Helical minibinder variants against arsenate reductase

The most distinctive residue of this site is a proline, the first of two in a row on an exposed loop, directly after two aspartates. The target is bacterial arsenate reductase, an enzyme that reduces arsenate to arsenite, and the binder is a 63-residue minibinder. Every structure and every binding effect below is computed by a structure prediction model; none is measured.

Target sequence: MARVVLYHNPACSKSRGAKQILTERGIDFDTVEYLKTPLDEAELRRILETIDDPPAELVRKDANFRELGLSAANYVTADAVVALLLEHPRLMQRPVVLRGDQGVIGRPSEKVEDLI
Starting binder: MSEEEFERLYREAYKSMKKEDRKKAEELMAAYYKNPDKKEEFLEFFRKFASKEAYERLKKLIN

That proline is the target's Pro54. Around it lie the acidic Asp52 and Asp53, then Pro55, Ala56 and Glu57 at the start of a helix. Beside them is a greasier patch with Ala72, Ala73 and Val76. In the starting model, the binder's helix 1 covers the proline loop with Tyr10, Arg11, Tyr14 and Lys15. Its helix 2 adds Arg22, paired with Asp52, and then Glu26, Met29 and Tyr33, which run towards Val76 and Ala73.

1. The first variant is E26M, on the binder's helix 2. Glu26 lies against the target's Pro55 and Thr77, and its side chain hydrogen-bonds to the backbone of Ala78. The swap is predicted to be harmful, so the working design remains the starting one. Met26 still touches Pro55 and Thr77 and adds Ala78, but a thioether side chain cannot replace the carboxylate's hydrogen bond, which probably explains the loss.

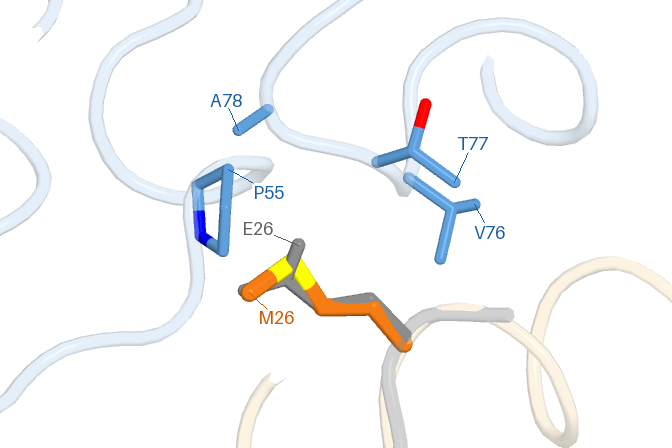
E26M, with the old side chain in gray, the new one in orange and the target's Pro55, Val76, Thr77 and Ala78 in blue. Here and below, any dashes link polar atoms that lie close in one sampled model; the text goes by what most predictions agree on, which may be fewer bonds.

2. Next comes Y14W/F46M. Tyr14, on helix 1, covers the target's Asp52, Asp53, Pro54 and Pro55, while Phe46, on helix 3, has no lasting contact with the target. Predicted binding is improved, and both swaps enter the working design. Trp14 keeps Asp53 and both prolines and gains a side-chain hydrogen bond to the backbone of Asp53. Lys15 lets go of Asp52, and Glu7 ends up near the like-charged Glu57. The larger indole may suit the prolines better, though the pair is not separated here and Met46 touches nothing on the target.

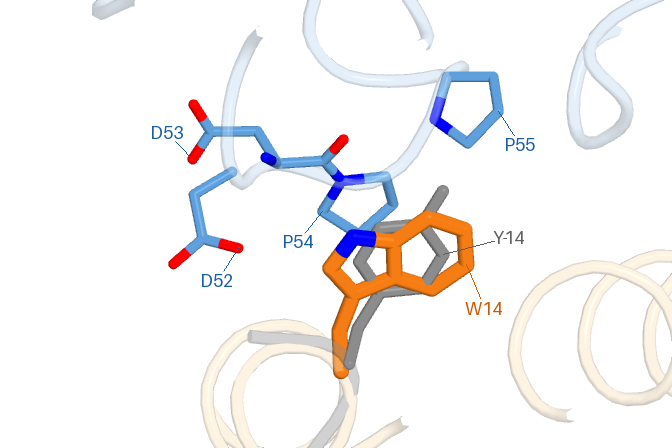
Y14W, shown with the target's Asp52, Asp53, Pro54 and Pro55.

3. This variant is E26R/Y33L, both on helix 2. Glu26 holds Pro55, Thr77 and the backbone of Ala78; Tyr33 rests on the target's Ala73 and Val76. Predicted binding is sharply reduced, and the working design is kept. The model does not settle on a placement for the complex, so there are no new contacts to read. Reversing the charge at position 26 removes the carboxylate that reached Ala78, a plausible cause, but this variant alone cannot say which swap matters.

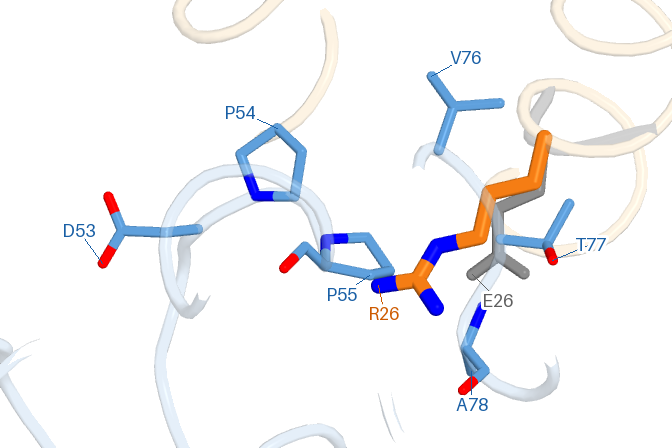
E26R laid onto the earlier design's pose, with the target's Asp53, Pro54, Pro55, Val76, Thr77 and Ala78.

4. R22M/Y33H also changes helix 2 twice. Arg22 forms a salt bridge with the target's Asp52, and Tyr33 lies over Ala73 and Val76. The combination is predicted to be strongly deleterious and is dropped. Again the model finds no placement it trusts. Met22 has no charge to offer Asp52, and His33 is more polar than a site lined by alanine and valine would seem to favor; either could contribute.

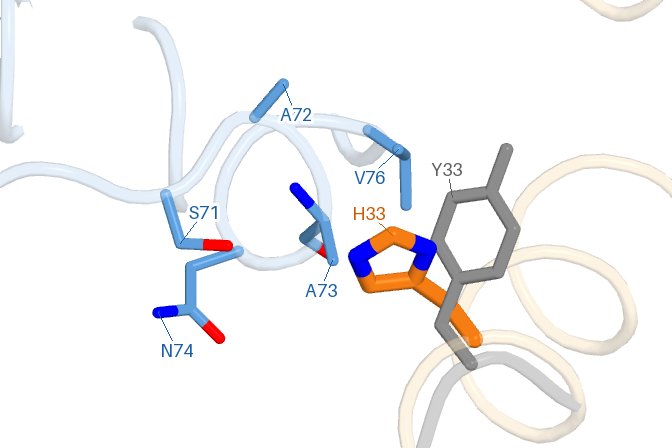
Y33H laid onto the earlier design's pose, with the target's Ser71, Ala72, Ala73, Asn74 and Val76.

5. W14Y/M29A returns position 14 to tyrosine and trims a helix 2 side chain. Trp14 touches Asp53, Pro54 and Pro55 and hydrogen-bonds to the backbone of Asp53; Met29 sits against Val76. The variant is predicted to be deleterious, and the working design stands. Tyr14 regains Asp52 but loses the hydrogen bond, and Ala29 only grazes Val76, although Lys15 now meets Asp52 and Ala30 meets Val76. Both new side chains are smaller, which may leave the surface less well filled; their shares cannot be split.

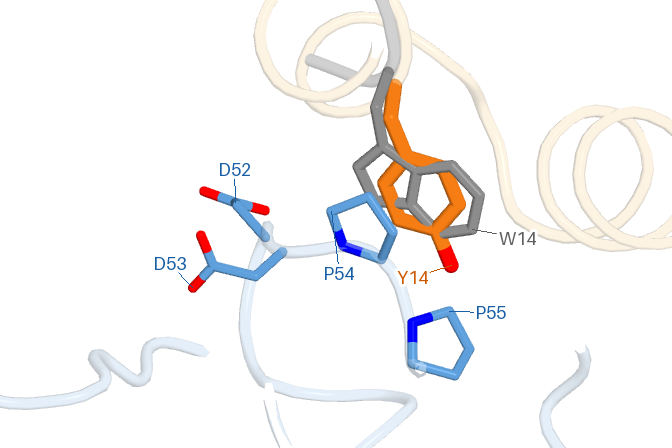
W14Y, shown with the target's Asp52, Asp53, Pro54 and Pro55.

6. K23I/A30L makes two helix 2 positions greasier. Lys23 only skims the target's Asp79, and Ala30 has light contact with Val76 and Thr77. Predicted binding is reduced, so neither swap is carried forward. Leu30 does make firmer contact with Val76 and Thr77, and Glu7 pairs with the target's Lys61. Glu26, however, shifts onto Val76, giving up Pro55 and its hydrogen bond at Ala78. The bulk of Leu30 may push Glu26 aside, but Ile23 could also play a part.

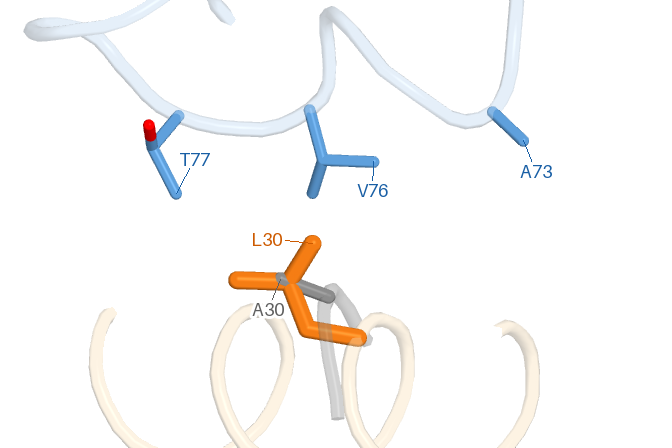
A30L, shown with the target's Ala73, Val76 and Thr77.

7. Y10R is a single swap on helix 1, where Tyr10 lies against the target's Pro54. It is predicted to be strongly harmful, and tyrosine stays. Arg10 has only a glancing contact with Pro54. A flexible, charged side chain is likely a poor substitute for an aromatic ring against proline.

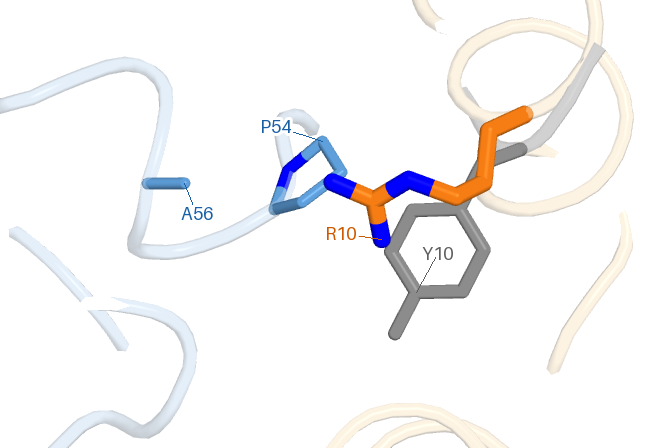
Y10R, shown with the target's Pro54 and Ala56.

8. Y33L now stands alone. Tyr33, near the end of the binder's helix 2, touches Ala73 and Val76. The swap is predicted to be beneficial and joins the working design. Leu33 keeps only Ala73, while Ala30 takes up Val76, Lys34 reaches the target's Asn74 and Trp14 picks up Asp52. In exchange, Trp14 loses Pro55 and its hydrogen bond to Asp53, and Glu26 loses the one to Ala78. This tally does not explain the gain; perhaps a nonpolar side chain simply suits the alanine better. Since Y33L helps by itself here, E26R becomes the likelier culprit in the third variant, whose working design was the same.

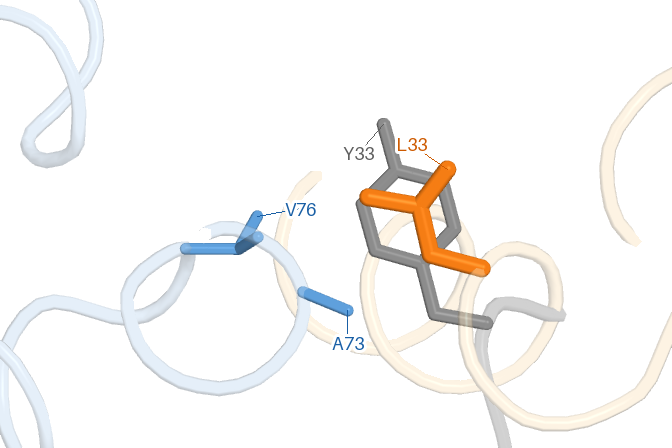
Y33L, shown with the target's Ala73 and Val76.

9. S16T/K38S changes Ser16 on helix 1 and Lys38 on helix 3, neither of which has a lasting contact with the target. The pair is predicted to be deleterious, and the working design is unchanged. Thr16 and Ser38 touch nothing either. Elsewhere Trp14 regains Pro55 and the hydrogen bond to Asp53, and Glu26 regains the one to Ala78, while Trp14 loses Asp52, Ala30 loses Val76 and Lys34 loses Asn74. The contacts do not account for the result.

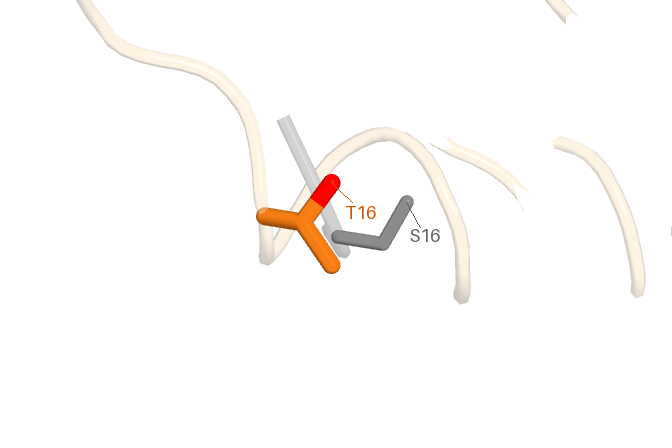
S16T, with no target residue close enough to be drawn.

10. E7F/Y10F places two phenylalanines on helix 1. Glu7 has no lasting contact with the target, and Tyr10 lies on Pro54. Predicted binding is improved, and both swaps are carried forward. Phe7 settles on the target's Ala56, Ala72 and Val76, and Phe10 keeps Pro54, while Glu26 loses Thr77 and Lys34 loses Asn74. A greasy ring among alanines and a valine is a sensible reason for a gain, though the two swaps are not tested apart.

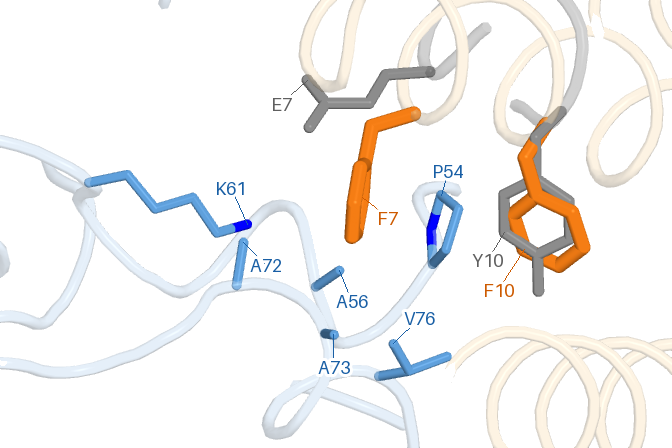
E7F and Y10F, shown with the target's Pro54, Ala56, Lys61, Ala72, Ala73 and Val76.

11. F7Y/F10Y adds a hydroxyl to each of those rings. Phe7 covers Ala56, Ala72 and Val76; Phe10 covers Pro54. The variant is predicted to be strongly harmful, and both phenylalanines stay. Tyr7 shifts to Pro54, Ala56 and Glu57, leaving Ala72 and Val76, and Tyr10 still touches Pro54. Glu26 regains Thr77, but Ala30 loses Val76. The added polarity probably fits the greasy patch poorly, with the two positions still tied together.

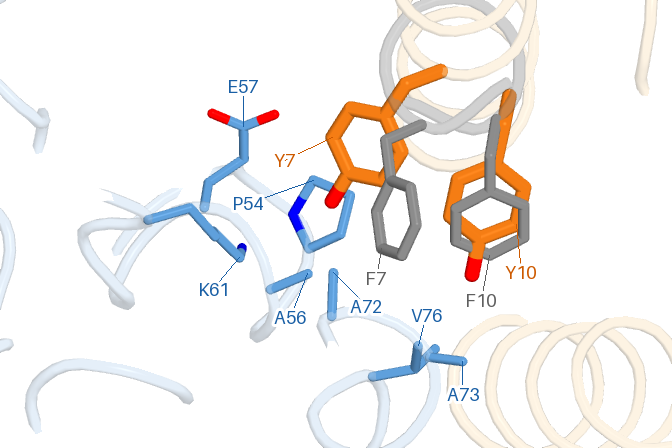
F7Y and F10Y, shown with the target's Pro54, Ala56, Glu57, Lys61, Ala72, Ala73 and Val76.

12. M29Y/K48A pairs a helix 2 swap with one on helix 3. Met29 rests on the target's Val76; Lys48 has no lasting contact. Predicted binding is greatly reduced, and the working design is kept. Tyr29 still meets Val76 and even gains a side-chain hydrogen bond to the backbone of Ala73. Around it, Glu26 trades Pro55 for Thr77 and the backbone of Ala78, and Ala30 loses Val76. The bulkier ring may disturb its neighbors, but K48A is not ruled out.

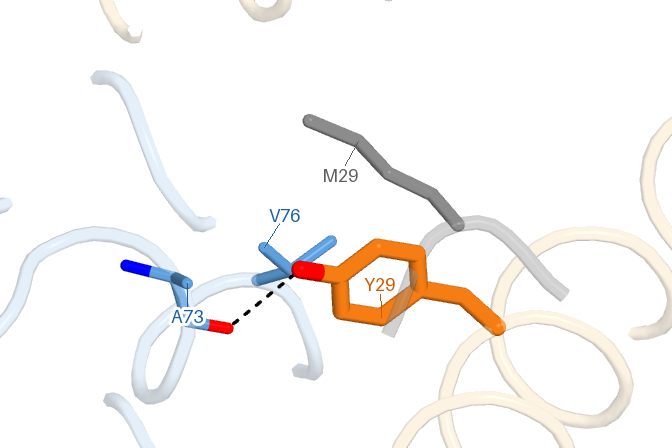
M29Y, shown with the target's Ala73 and Val76.

13. R22M now comes without a partner. Arg22, on helix 2, holds its salt bridge with the target's Asp52. The swap is predicted to be strongly deleterious, and arginine stays. The model again gives no trustworthy placement, so no new contacts can be described. Methionine cannot pair with an aspartate, the simplest explanation, and this single swap suggests that R22M could have sufficed to sink the fourth variant.

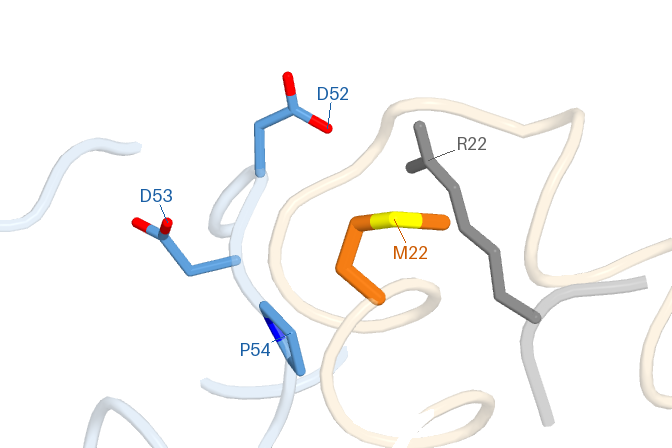
R22M laid onto the earlier design's pose, with the target's Asp52, Asp53 and Pro54.

14. F7E/M29Y restores the original Glu7 and brings back Tyr29. Phe7 covers Ala56, Ala72 and Val76, and Met29 also touches Val76. The combination is predicted to be very harmful and goes no further. Glu7 sits near the target's Glu57, whose charge it shares, and Tyr29 keeps Val76. Lys15 gains Asp52 and Lys34 gains Asn74, without rescuing the prediction. Losing the greasy ring and placing two negative charges close together probably both hurt, with Tyr29 as a possible further cost.

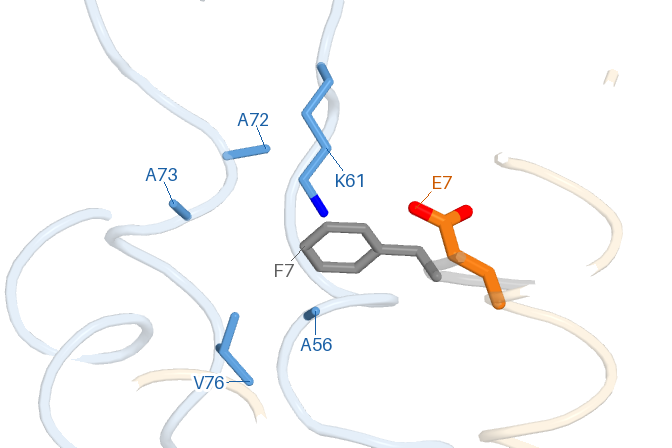
F7E, shown with the target's Ala56, Lys61, Ala72, Ala73 and Val76.

15. W14Y is tried alone. Trp14, on helix 1, lies against Asp52, Asp53 and Pro54. Predicted binding is reduced, and tryptophan remains. Tyr14 touches Asp53, Pro54 and Pro55, and Lys15 gains Asp53, so a count of neighbors does not explain the loss. The smaller aromatic surface may.

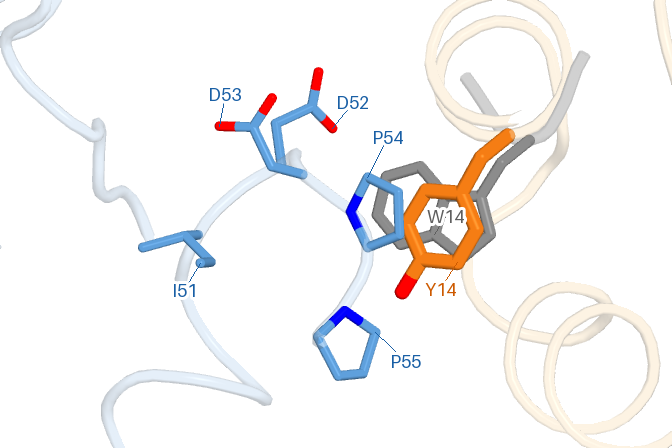
W14Y, shown with the target's Ile51, Asp52, Asp53, Pro54 and Pro55.

16. F7M keeps position 7 nonpolar but removes the ring that covers Ala56, Ala72 and Val76. It is predicted to be deleterious, so Phe7 stays. Met7 makes only slight contact with Ala56 and Glu57, and the neighboring Arg11 no longer lies against Glu57. Being greasy is apparently not enough; the aromatic ring seems to fill this spot better.

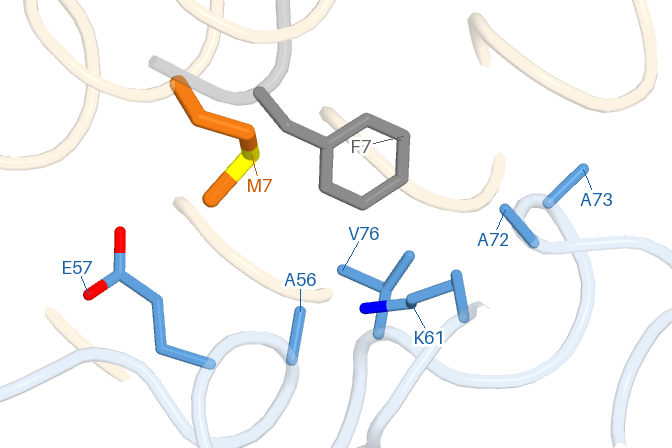
F7M, shown with the target's Ala56, Glu57, Lys61, Ala72, Ala73 and Val76.

17. F7M/F10Y adds a second helix 1 swap to the previous one. Phe7 covers Ala56, Ala72 and Val76, and Phe10 covers Pro54. The pair is predicted to be strongly harmful, a larger loss than F7M alone, and is set aside. Met7 again only brushes Ala56 and Glu57, while Tyr10 keeps Pro54. Glu26 gains Thr77 and the hydrogen bond to Ala78, and Leu33 gains Val76, but Ala30 loses it. The extra drop points to a cost for the hydroxyl at position 10, at least beside Met7.

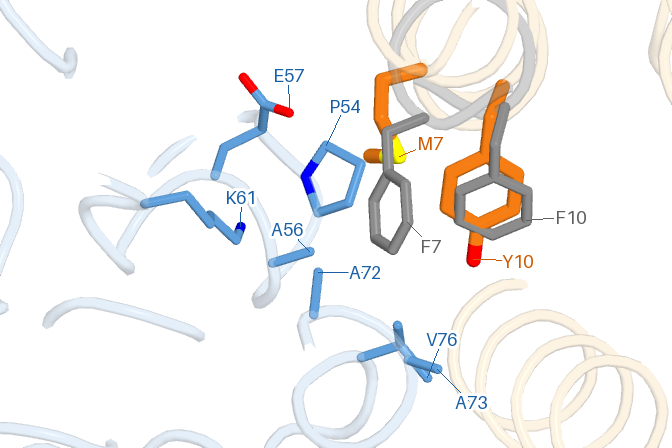
F7M and F10Y, shown with the target's Pro54, Ala56, Glu57, Lys61, Ala72, Ala73 and Val76.

18. E3R/F7R puts two arginines on helix 1. Glu3 only skims Ala72 and Ala73; Phe7 covers Ala56, Ala72 and Val76. The variant is predicted to be strongly deleterious, and the working design holds. Arg3 touches nothing lasting. Arg7 forms a salt bridge with the target's Glu57 but sits close to the like-charged Lys61, and Lys34 gains Asn74. One new ion pair probably does not repay the lost greasy contact, though E3R may add to the harm.

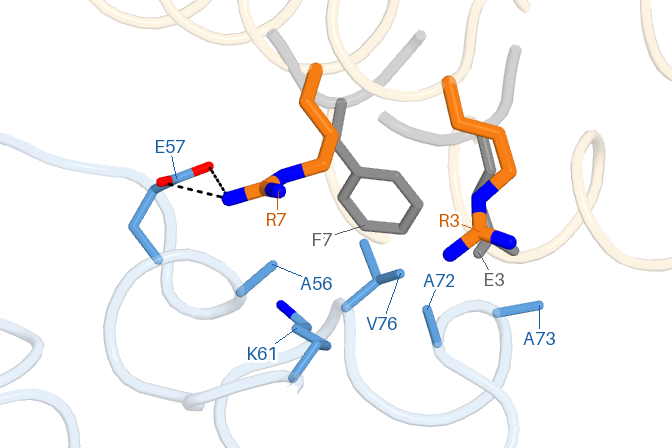
F7R and E3R, shown with the target's Ala56, Glu57, Lys61, Ala72, Ala73 and Val76.

The best design is therefore the one reached with E7F/Y10F, carrying those swaps plus Y14W, Y33L and F46M. It is predicted to bind far better than the starting design.

Final binder: MSEEEFFRLFREAWKSMKKEDRKKAEELMAAYLKNPDKKEEFLEFMRKFASKEAYERLKKLIN

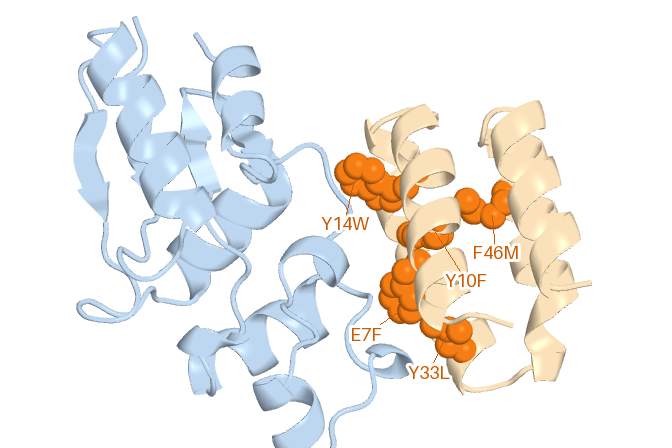
The whole final complex, with the target in pale blue, the binder in pale orange and the side chains that differ from the start as orange spheres.

What the predictions favor is a helix 1 with aromatic rings at positions 7, 10 and 14. Position 7 wants phenylalanine over Ala56, Ala72 and Val76: methionine alone is predicted to be worse, and tyrosine, glutamate and arginine fail in combinations. Position 10 needs a ring on Pro54, not arginine, and phenylalanine looks preferable to tyrosine. Position 14 favors tryptophan over tyrosine at the aspartate-proline loop.

On helix 2, position 22 needs a positive charge for Asp52, and methionine there is predicted to be very costly. Position 26 favors glutamate over methionine, and probably over arginine. Position 33 favors leucine against Ala73. Methionine at 29 and alanine at 30 are the best seen, but their alternatives were only tried alongside other swaps. Arg11 and Lys15 also face the acidic loop in the final model, though neither was varied. The things to avoid are charge in the greasy patch, loss of the partner for Asp52, and the assumption that more contacts mean better predicted binding.